Editing a nanobody against a Planctomycetia cupin domain protein

The binder covered a surface of this cupin domain protein formed by a strand bearing aromatic side chains and the neighboring loops, which are rich in acidic residues. Structures and outcomes alike were computed, so every binding effect below is a prediction from models rather than a measurement.

Target: MQQNLFGNIPSSLPDELIETLASGDKVRVERIVSQGHHSAEDFWYDQEEAEWVLLLKGNARLVFQDPAEAVELQPGDYVLIAAHRKHRVDWTAPDTQTIWLAVFFRESTDD

Starting nanobody: QVQLVETGGGLVQPGGSLRLSCAASGFTFSKRAMGWARQVPGKGLEWVSYIDPYGSKAYQDSVKGRFTISRDNAKSTVYLQMNSLKPEDTAVYYCATVGGRFPSDGPGTSWGQGTQVTVSS

Predicted complex (target, then binder):
């Protein structure tokens, strides 16, 4: 029944490992494993969903627009990325695996 | 085998519009992220746009507000609507399926053959 976010990770990661752990109508929980993977230069992401992301192991740097911010992450750090907040993953540590727990969800709307 | 076939390129005047299509087969389209990259004459390959299976999108700064990526899972097709085209958008445009949440030229990325877009008076 219990599972471990640090287990069952291949030693070679040509692309990030992305695994859905749970999902509902308005929420998705993912484990993401990076090793040196990062966004292309000047390539900015605009997400329909908000994302709460926790770094469990490793190191990473996120960069945001409007306002411009850079956030260095180490184990235990988390960030809430609002829907449509432009961002990119600037760097993930190349010499270790970086393990993220991401929760994507729809924010309330007054349509 | 993975196959990606781009259509919709051509010659257009500055300020014009084109819509690129990419028909995909050989994989579970609805579970894969898709993207567009371009080879500009005299420059390297650059990623232009990306769309994940959940509808989240990314754009190169130079095309934001002018280009729109979309996908139709029922038709296994990804599109790039290109508006307000400029001469610097002249390039061969390639469709790709991407293995991660970042466009890359790694082994998880498969490419189409490309379609030429030329923006010229």
């Amino acid at each position: 029944m219990q599972q471990n976010l640090f287990g069952n990770i291949p030693s070679s990661l040509p692309d990030e490992l992305i695994e859905t752990l749970a999902s509902g109508d308005k929420v998705r929980v993912e484990r993401i494993v990076s090793q040196g993977h990062h966004s292309a230069e000047d390539f900015w992401y605009d997400q329909e969903e908000a994302e709460w992301v926790l770094l469990l192991k490793g190191n990473a740097r996120l960069v945001f627009q409007d306002p411009a911010e850079a956030v260095e992450l180490q184990p235990g750090d988390y960030v809430l990325i609002a829907a449509h907040r432009k961002h990119r993953v600037d760097w993930t540590a190349p010499d270790t695996q970086t393990i993220w727990l991401a929760v994507f969800f729809r924010e309330s709307t007054d349509d | 085998q993975v196959q990606l076939v781009e259509t919709g390129g051509g010659l257009v005047q500055p300020g014009g519009s084109l819509r690129l299509s990419c028909a995909a087969s050989g994989f579970t389209f609805s579970k894969r992220a898709m993207g567009w990259a371009r080879q500009v004459p005299g420059k390297g390959l650059e990623w232009v746009s990306y769309i994940d299976p959940y509808g989240s999108k990314a754009y190169q700064d130079s095309v934001k507000g002018r280009f729109t990526i979309s996908r139709d899972n029922a038709k296994s097709t990804v599109y790039l609507q290109m508006n307000s085209l400029k001469p610097e958008d002249t390039a061969v445009y390639y469709c790709a399926t991407v293995g991660g949440r970042f466009p890359s030229d790694g082994p998880g990325t498969s490419w189409g053959q490309g379609t030429q877009v030329t923006v010229s008076s």

Numbering runs sequentially along each chain, not by an antibody scheme. At the start, the binder's CDR2 and nearby framework lay along target residues D42 to D46, while CDR3 reached toward the target's P14 to I18 and H37 to S39. Each variant was built on and compared with the incumbent, the best design so far. All edits are in the binder.

A58V, in CDR2, decreased predicted affinity. The alanine had rested against target F43 and Y45, whereas the valine variant could not be placed reliably. A branched side chain may fit poorly so close to those rings.

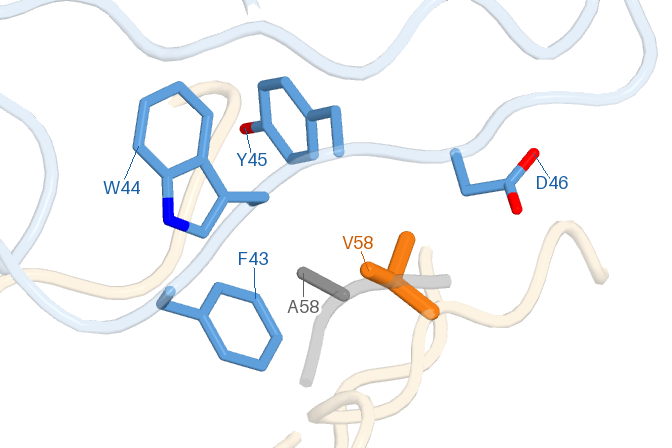
A58V near target F43 and Y45, with the old side chain gray, the new one orange and target residues blue. Throughout, dashed lines are the polar contacts of just the one model drawn; some don't hold up in repeat predictions, and the text doesn't count them.

Y50V/A58L, both in CDR2, also lowered predicted affinity. L58 added target W44 to the alanine's contacts, but V50 kept only F43 where the tyrosine had also reached Y45. Either edit could have been responsible.

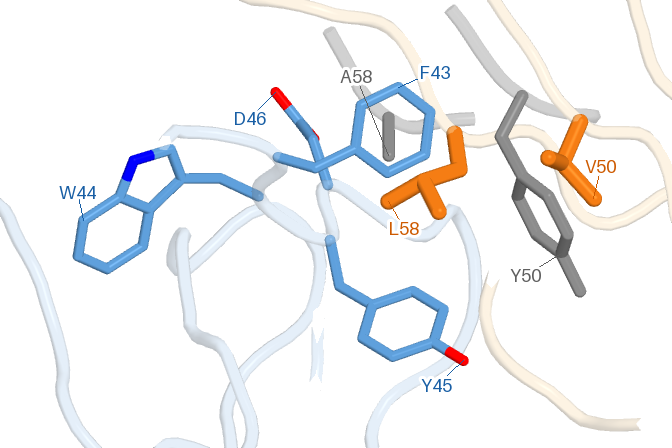
Y50V/A58L beside target F43, W44 and Y45.

With R101F in CDR3, predicted affinity fell sharply. The arginine had formed a salt bridge with target E16 and leaned on I18 and I32. Phenylalanine offers neither charge nor side-chain hydrogen bonds, and no dependable pose emerged.

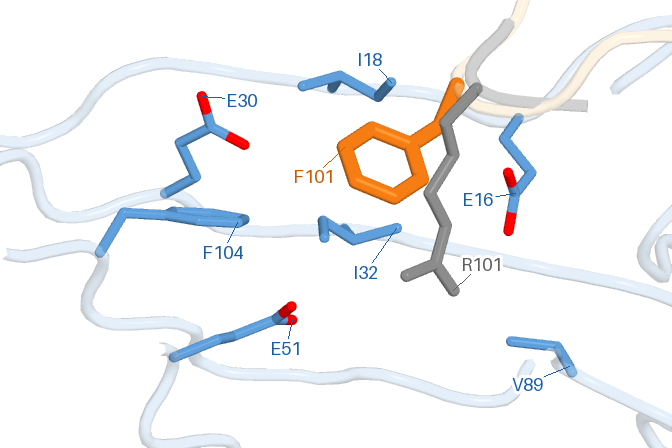
R101F among target E16, I18, E30 and I32.

Y59W/G99K, spanning CDR2 and CDR3, increased predicted affinity and became the incumbent. W59 kept the backbone hydrogen bond to target W44 and laid its larger ring against W44, D46 and K86. G99 had grazed target D15 and E16, while K99 found no lasting partner. The tryptophan is the more visible explanation, but lysine's charge might also suit this acidic surface.

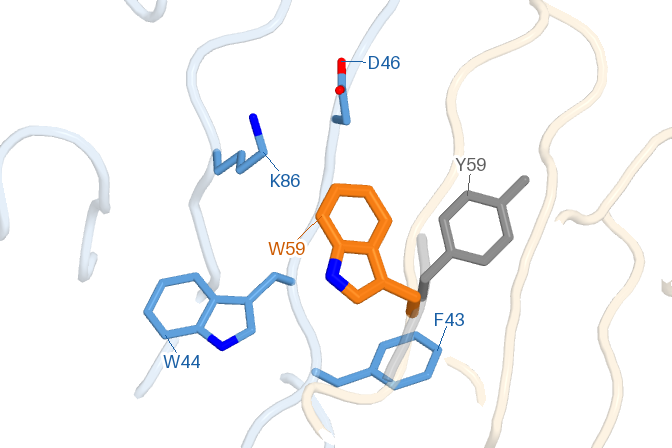
Y59W beside target W44, D46 and K86.

Y50W/G108N left predicted affinity essentially unchanged and was not kept. W50 touched target F43 but not Y45, and in CDR3, N108 hydrogen-bonded to target D15 as the glycine backbone had. Another aromatic seemed tolerable at 50, although the edits could have offset each other.

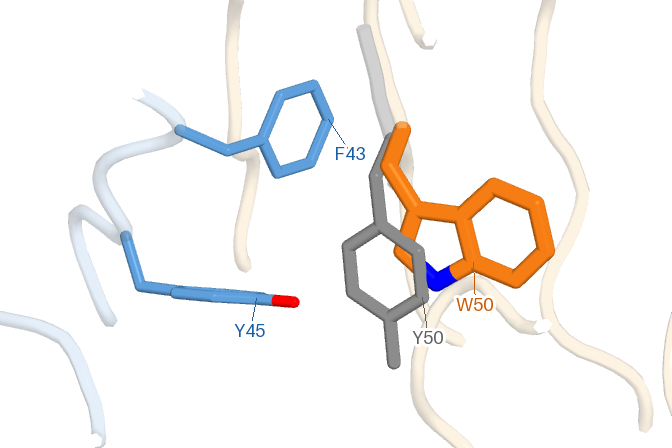
Y50W next to target F43 and Y45.

The CDR3 pair G100R/G106D decreased predicted affinity. R100 only brushed target D15, E16 and I18, while D106 put a negative charge near D15. Binder S104 and G108 lost their hydrogen bonds to D15, so repulsion or a less flexible loop is plausible.

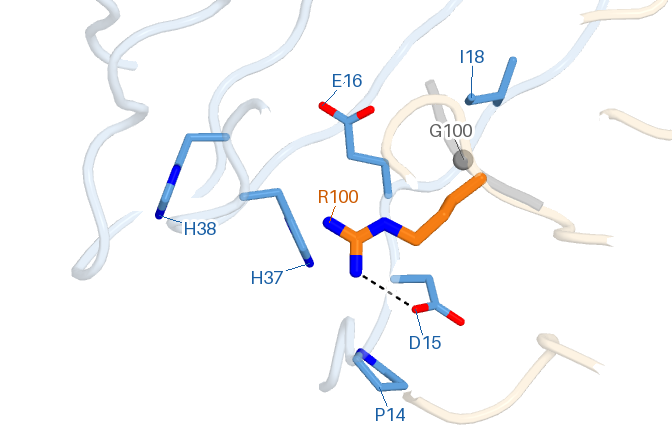
G100R near target D15, E16 and I18.

P103V, in CDR3, raised predicted affinity and was carried forward. Valine kept the proline's contact with target F43 and gained a backbone hydrogen bond to Y45, while the backbone of binder R101 lost its own. Unlike proline, valine has a backbone NH, and it may have let the loop settle better.

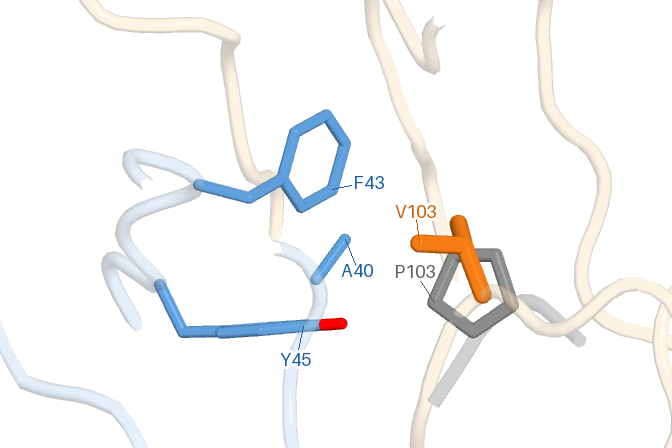
P103V with target A40, F43 and Y45.

G55R/A58F, in CDR2, caused a large decrease in predicted affinity. G55 had skimmed target E48 and A58 had sat against F43 and Y45, but the variant had no trustworthy pose. Crowding at 58 would fit the earlier variants, though arginine could share the blame.

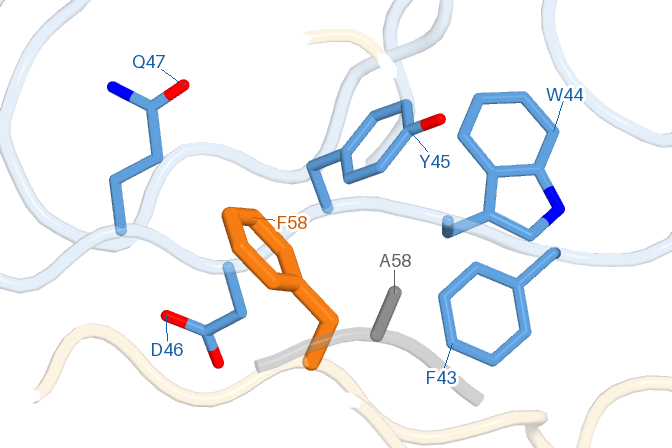
A58F beside target F43 to Q47.

P107R, in CDR3, increased predicted affinity and became the incumbent. The proline had touched only target P14. Arginine kept that contact, lay against H37 and hydrogen-bonded to the backbone of Q35 and G36, a good use of its length and donor groups. Binder R101 now rested on Y45 and gave up its E16 salt bridge, which was evidently dispensable.

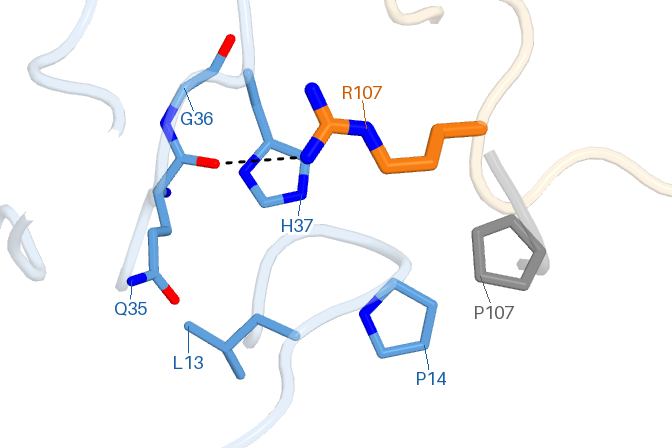
P107R near target P14, Q35, G36 and H37, with the old binder laid onto the new pose.

Predicted affinity decreased with T109H in CDR3. Neither side chain held a steady contact with the target. Binder D61 lost its hydrogen bond to target W44 and R101 left Y45, hinting at an indirect effect that local contacts do not explain.

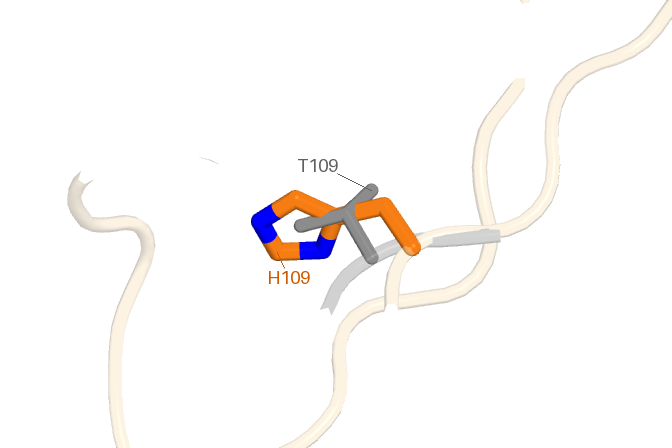
T109H, with no target residue close enough to draw.

Y50K reduced predicted affinity greatly. Lysine still touched target F43 but missed Y45, and binder F102 lost its contacts with both. A flexible, charged chain probably substitutes poorly for a ring on this aromatic patch.

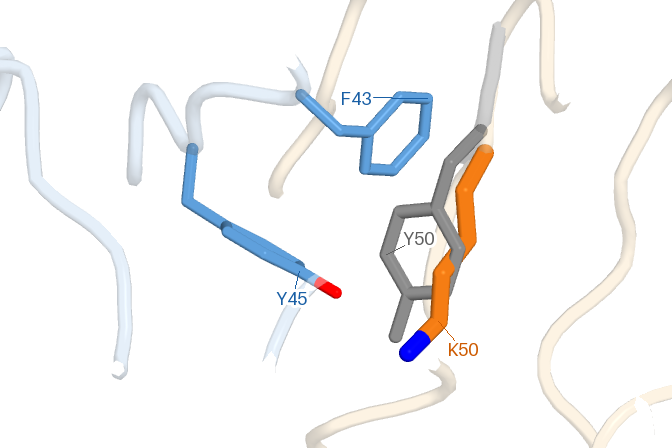
Y50K beside target F43 and Y45.

G55I/W59L, in CDR2, brought another steep decrease in predicted affinity. I55 hardly reached the target, much like glycine, and L59 preserved the backbone bond to target W44, by then the tryptophan's only steady contact. Those contacts explain little, though losing glycine's flexibility or tryptophan's bulk could have mattered.

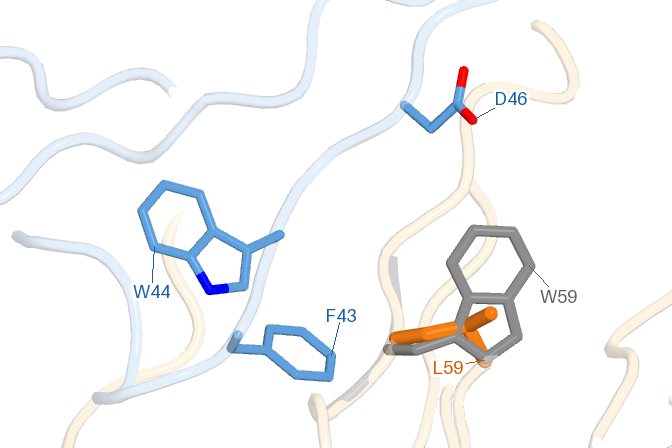
W59L with target F43, W44 and D46.

Y50V, this time alone, strongly decreased predicted affinity. Valine retained target F43 and lost Y45. Tryptophan had also missed Y45 without a net penalty in its variant, so the broad aromatic face may matter more than that particular contact.

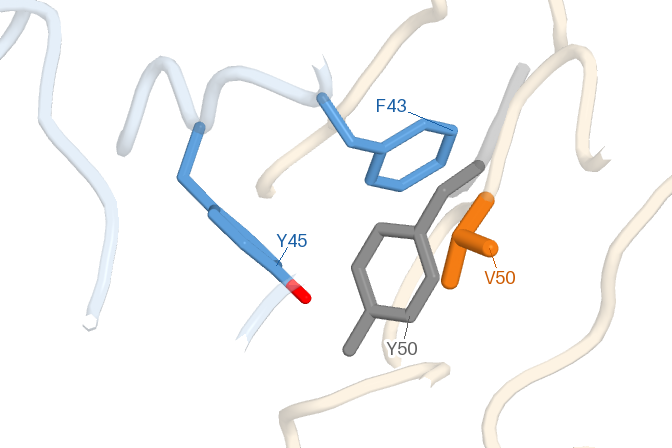
Y50V next to target F43 and Y45.

With W59H/R101H, predicted affinity dropped substantially. H59 kept the backbone bond to target W44. R101 had lain on target Y45 and hydrogen-bonded to Q47 and H87, whereas H101 sat against I18 and I32, bonding to E30 and, through its backbone, E16 and Y45. These new contacts apparently did not compensate, though neither edit was isolated.

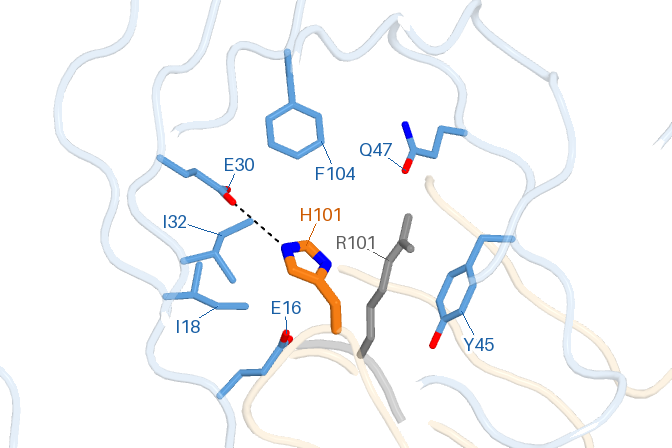
R101H among target I18, E30, I32 and Y45.

R101I alone produced a large decrease in predicted affinity. Isoleucine touched target I18 and made a backbone bond to Y45, but lost the links to Q47 and H87. Hydrophobic contact seemed unable to replace arginine's long, positively charged reach.

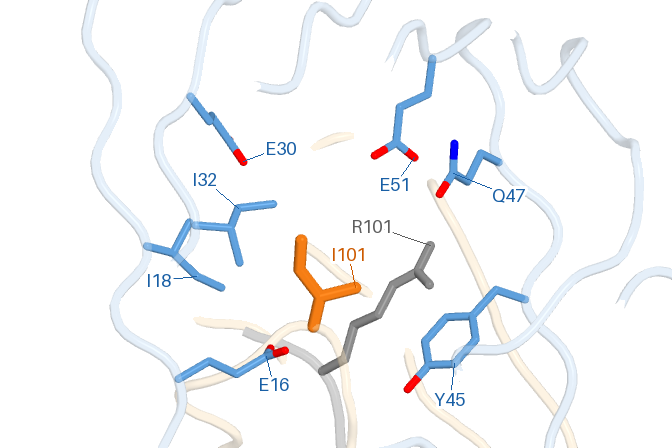
R101I near target I18, Y45 and Q47.

G55R/R101A likewise cut predicted affinity sharply. R55 merely grazed target E48, forming no salt bridge, and A101 sat by E16 and I18 instead of Y45, Q47 and H87. The result matched the other replacements of R101, although the edit at 55 may have contributed.

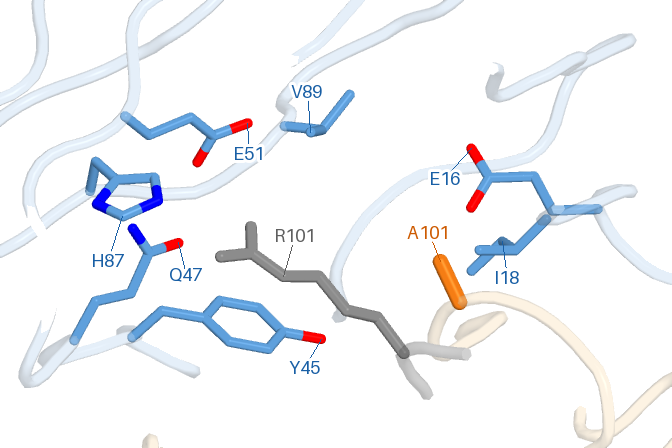
R101A with target E16, I18, Y45, Q47 and H87.

For Y54R/S56A, in CDR2, the decrease in predicted affinity was large. Y54 had leaned on target R28 and made a backbone hydrogen bond to target R106. R54 lost that bond and set its positive charge beside R28, while A56 kept the serine's contact with Q47. Repulsion is a likely but unisolated cause.

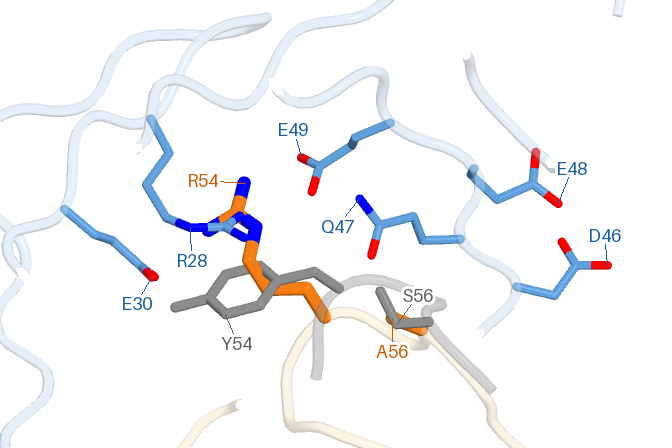
Y54R/S56A near target R28, E30 and Q47.

Y50E/G108P decreased predicted affinity greatly. E50 touched target F43 without Y45, and P108 lost the glycine's faint contact with P14 and D15. Glutamate removed a ring and added acid to an acidic neighborhood, while proline may have constrained CDR3.

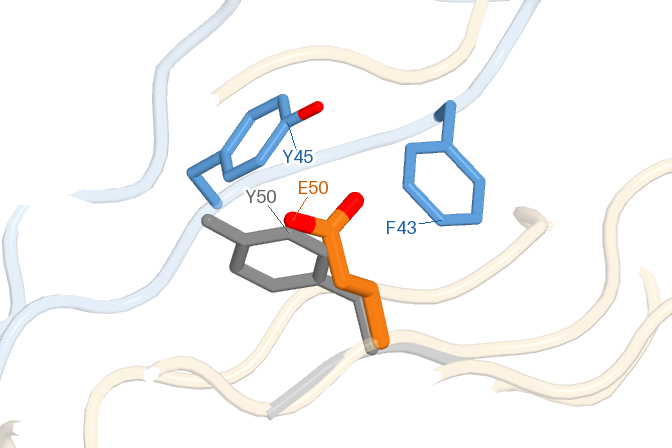
Y50E beside target F43 and Y45.

The best design overall was the incumbent carrying Y59W/G99K/P103V/P107R. Its predicted affinity was far higher than that of the start, and its interface was modeled with confidence.

Final nanobody: QVQLVETGGGLVQPGGSLRLSCAASGFTFSKRAMGWARQVPGKGLEWVSYIDPYGSKAWQDSVKGRFTISRDNAKSTVYLQMNSLKPEDTAVYYCATVKGRFVSDGRGTSWGQGTQVTVSS

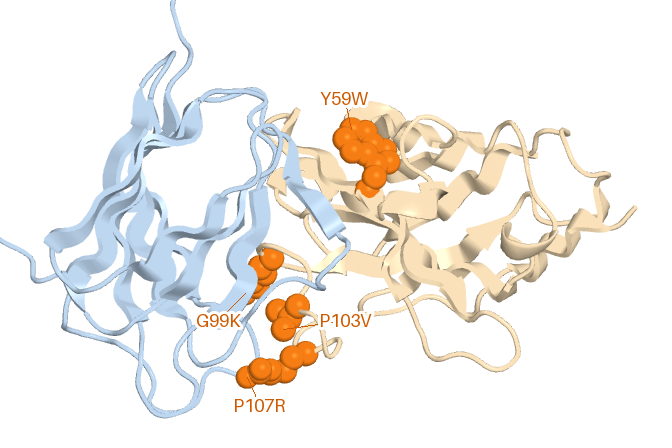
The final complex, with the target pale blue, the binder pale orange and side chains that differ from the start as orange spheres.

The predictions favored a binder that covers target F43 and Y45 with an aromatic at 50 and a small alanine at 58, supported by W47 and F102. Alongside them, binder K57, W59 and D61 made backbone hydrogen bonds to target D46, W44 and D42. Tryptophan at 59 and lysine at 99 were favored as a pair.

In CDR3, the models preferred arginine at 101, reaching target Y45, Q47 and H87, and arginine at 107, bonding to the backbone of Q35 and G36. Valine was better than proline at 103, where it finally rested against target H37.

The predictions argued against nonaromatic residues at 50, larger ones at 58, every replacement tried for R101, and histidine at 109. On weaker evidence from paired edits, they also disfavored replacing G55 or placing like charges next to target D15 or R28.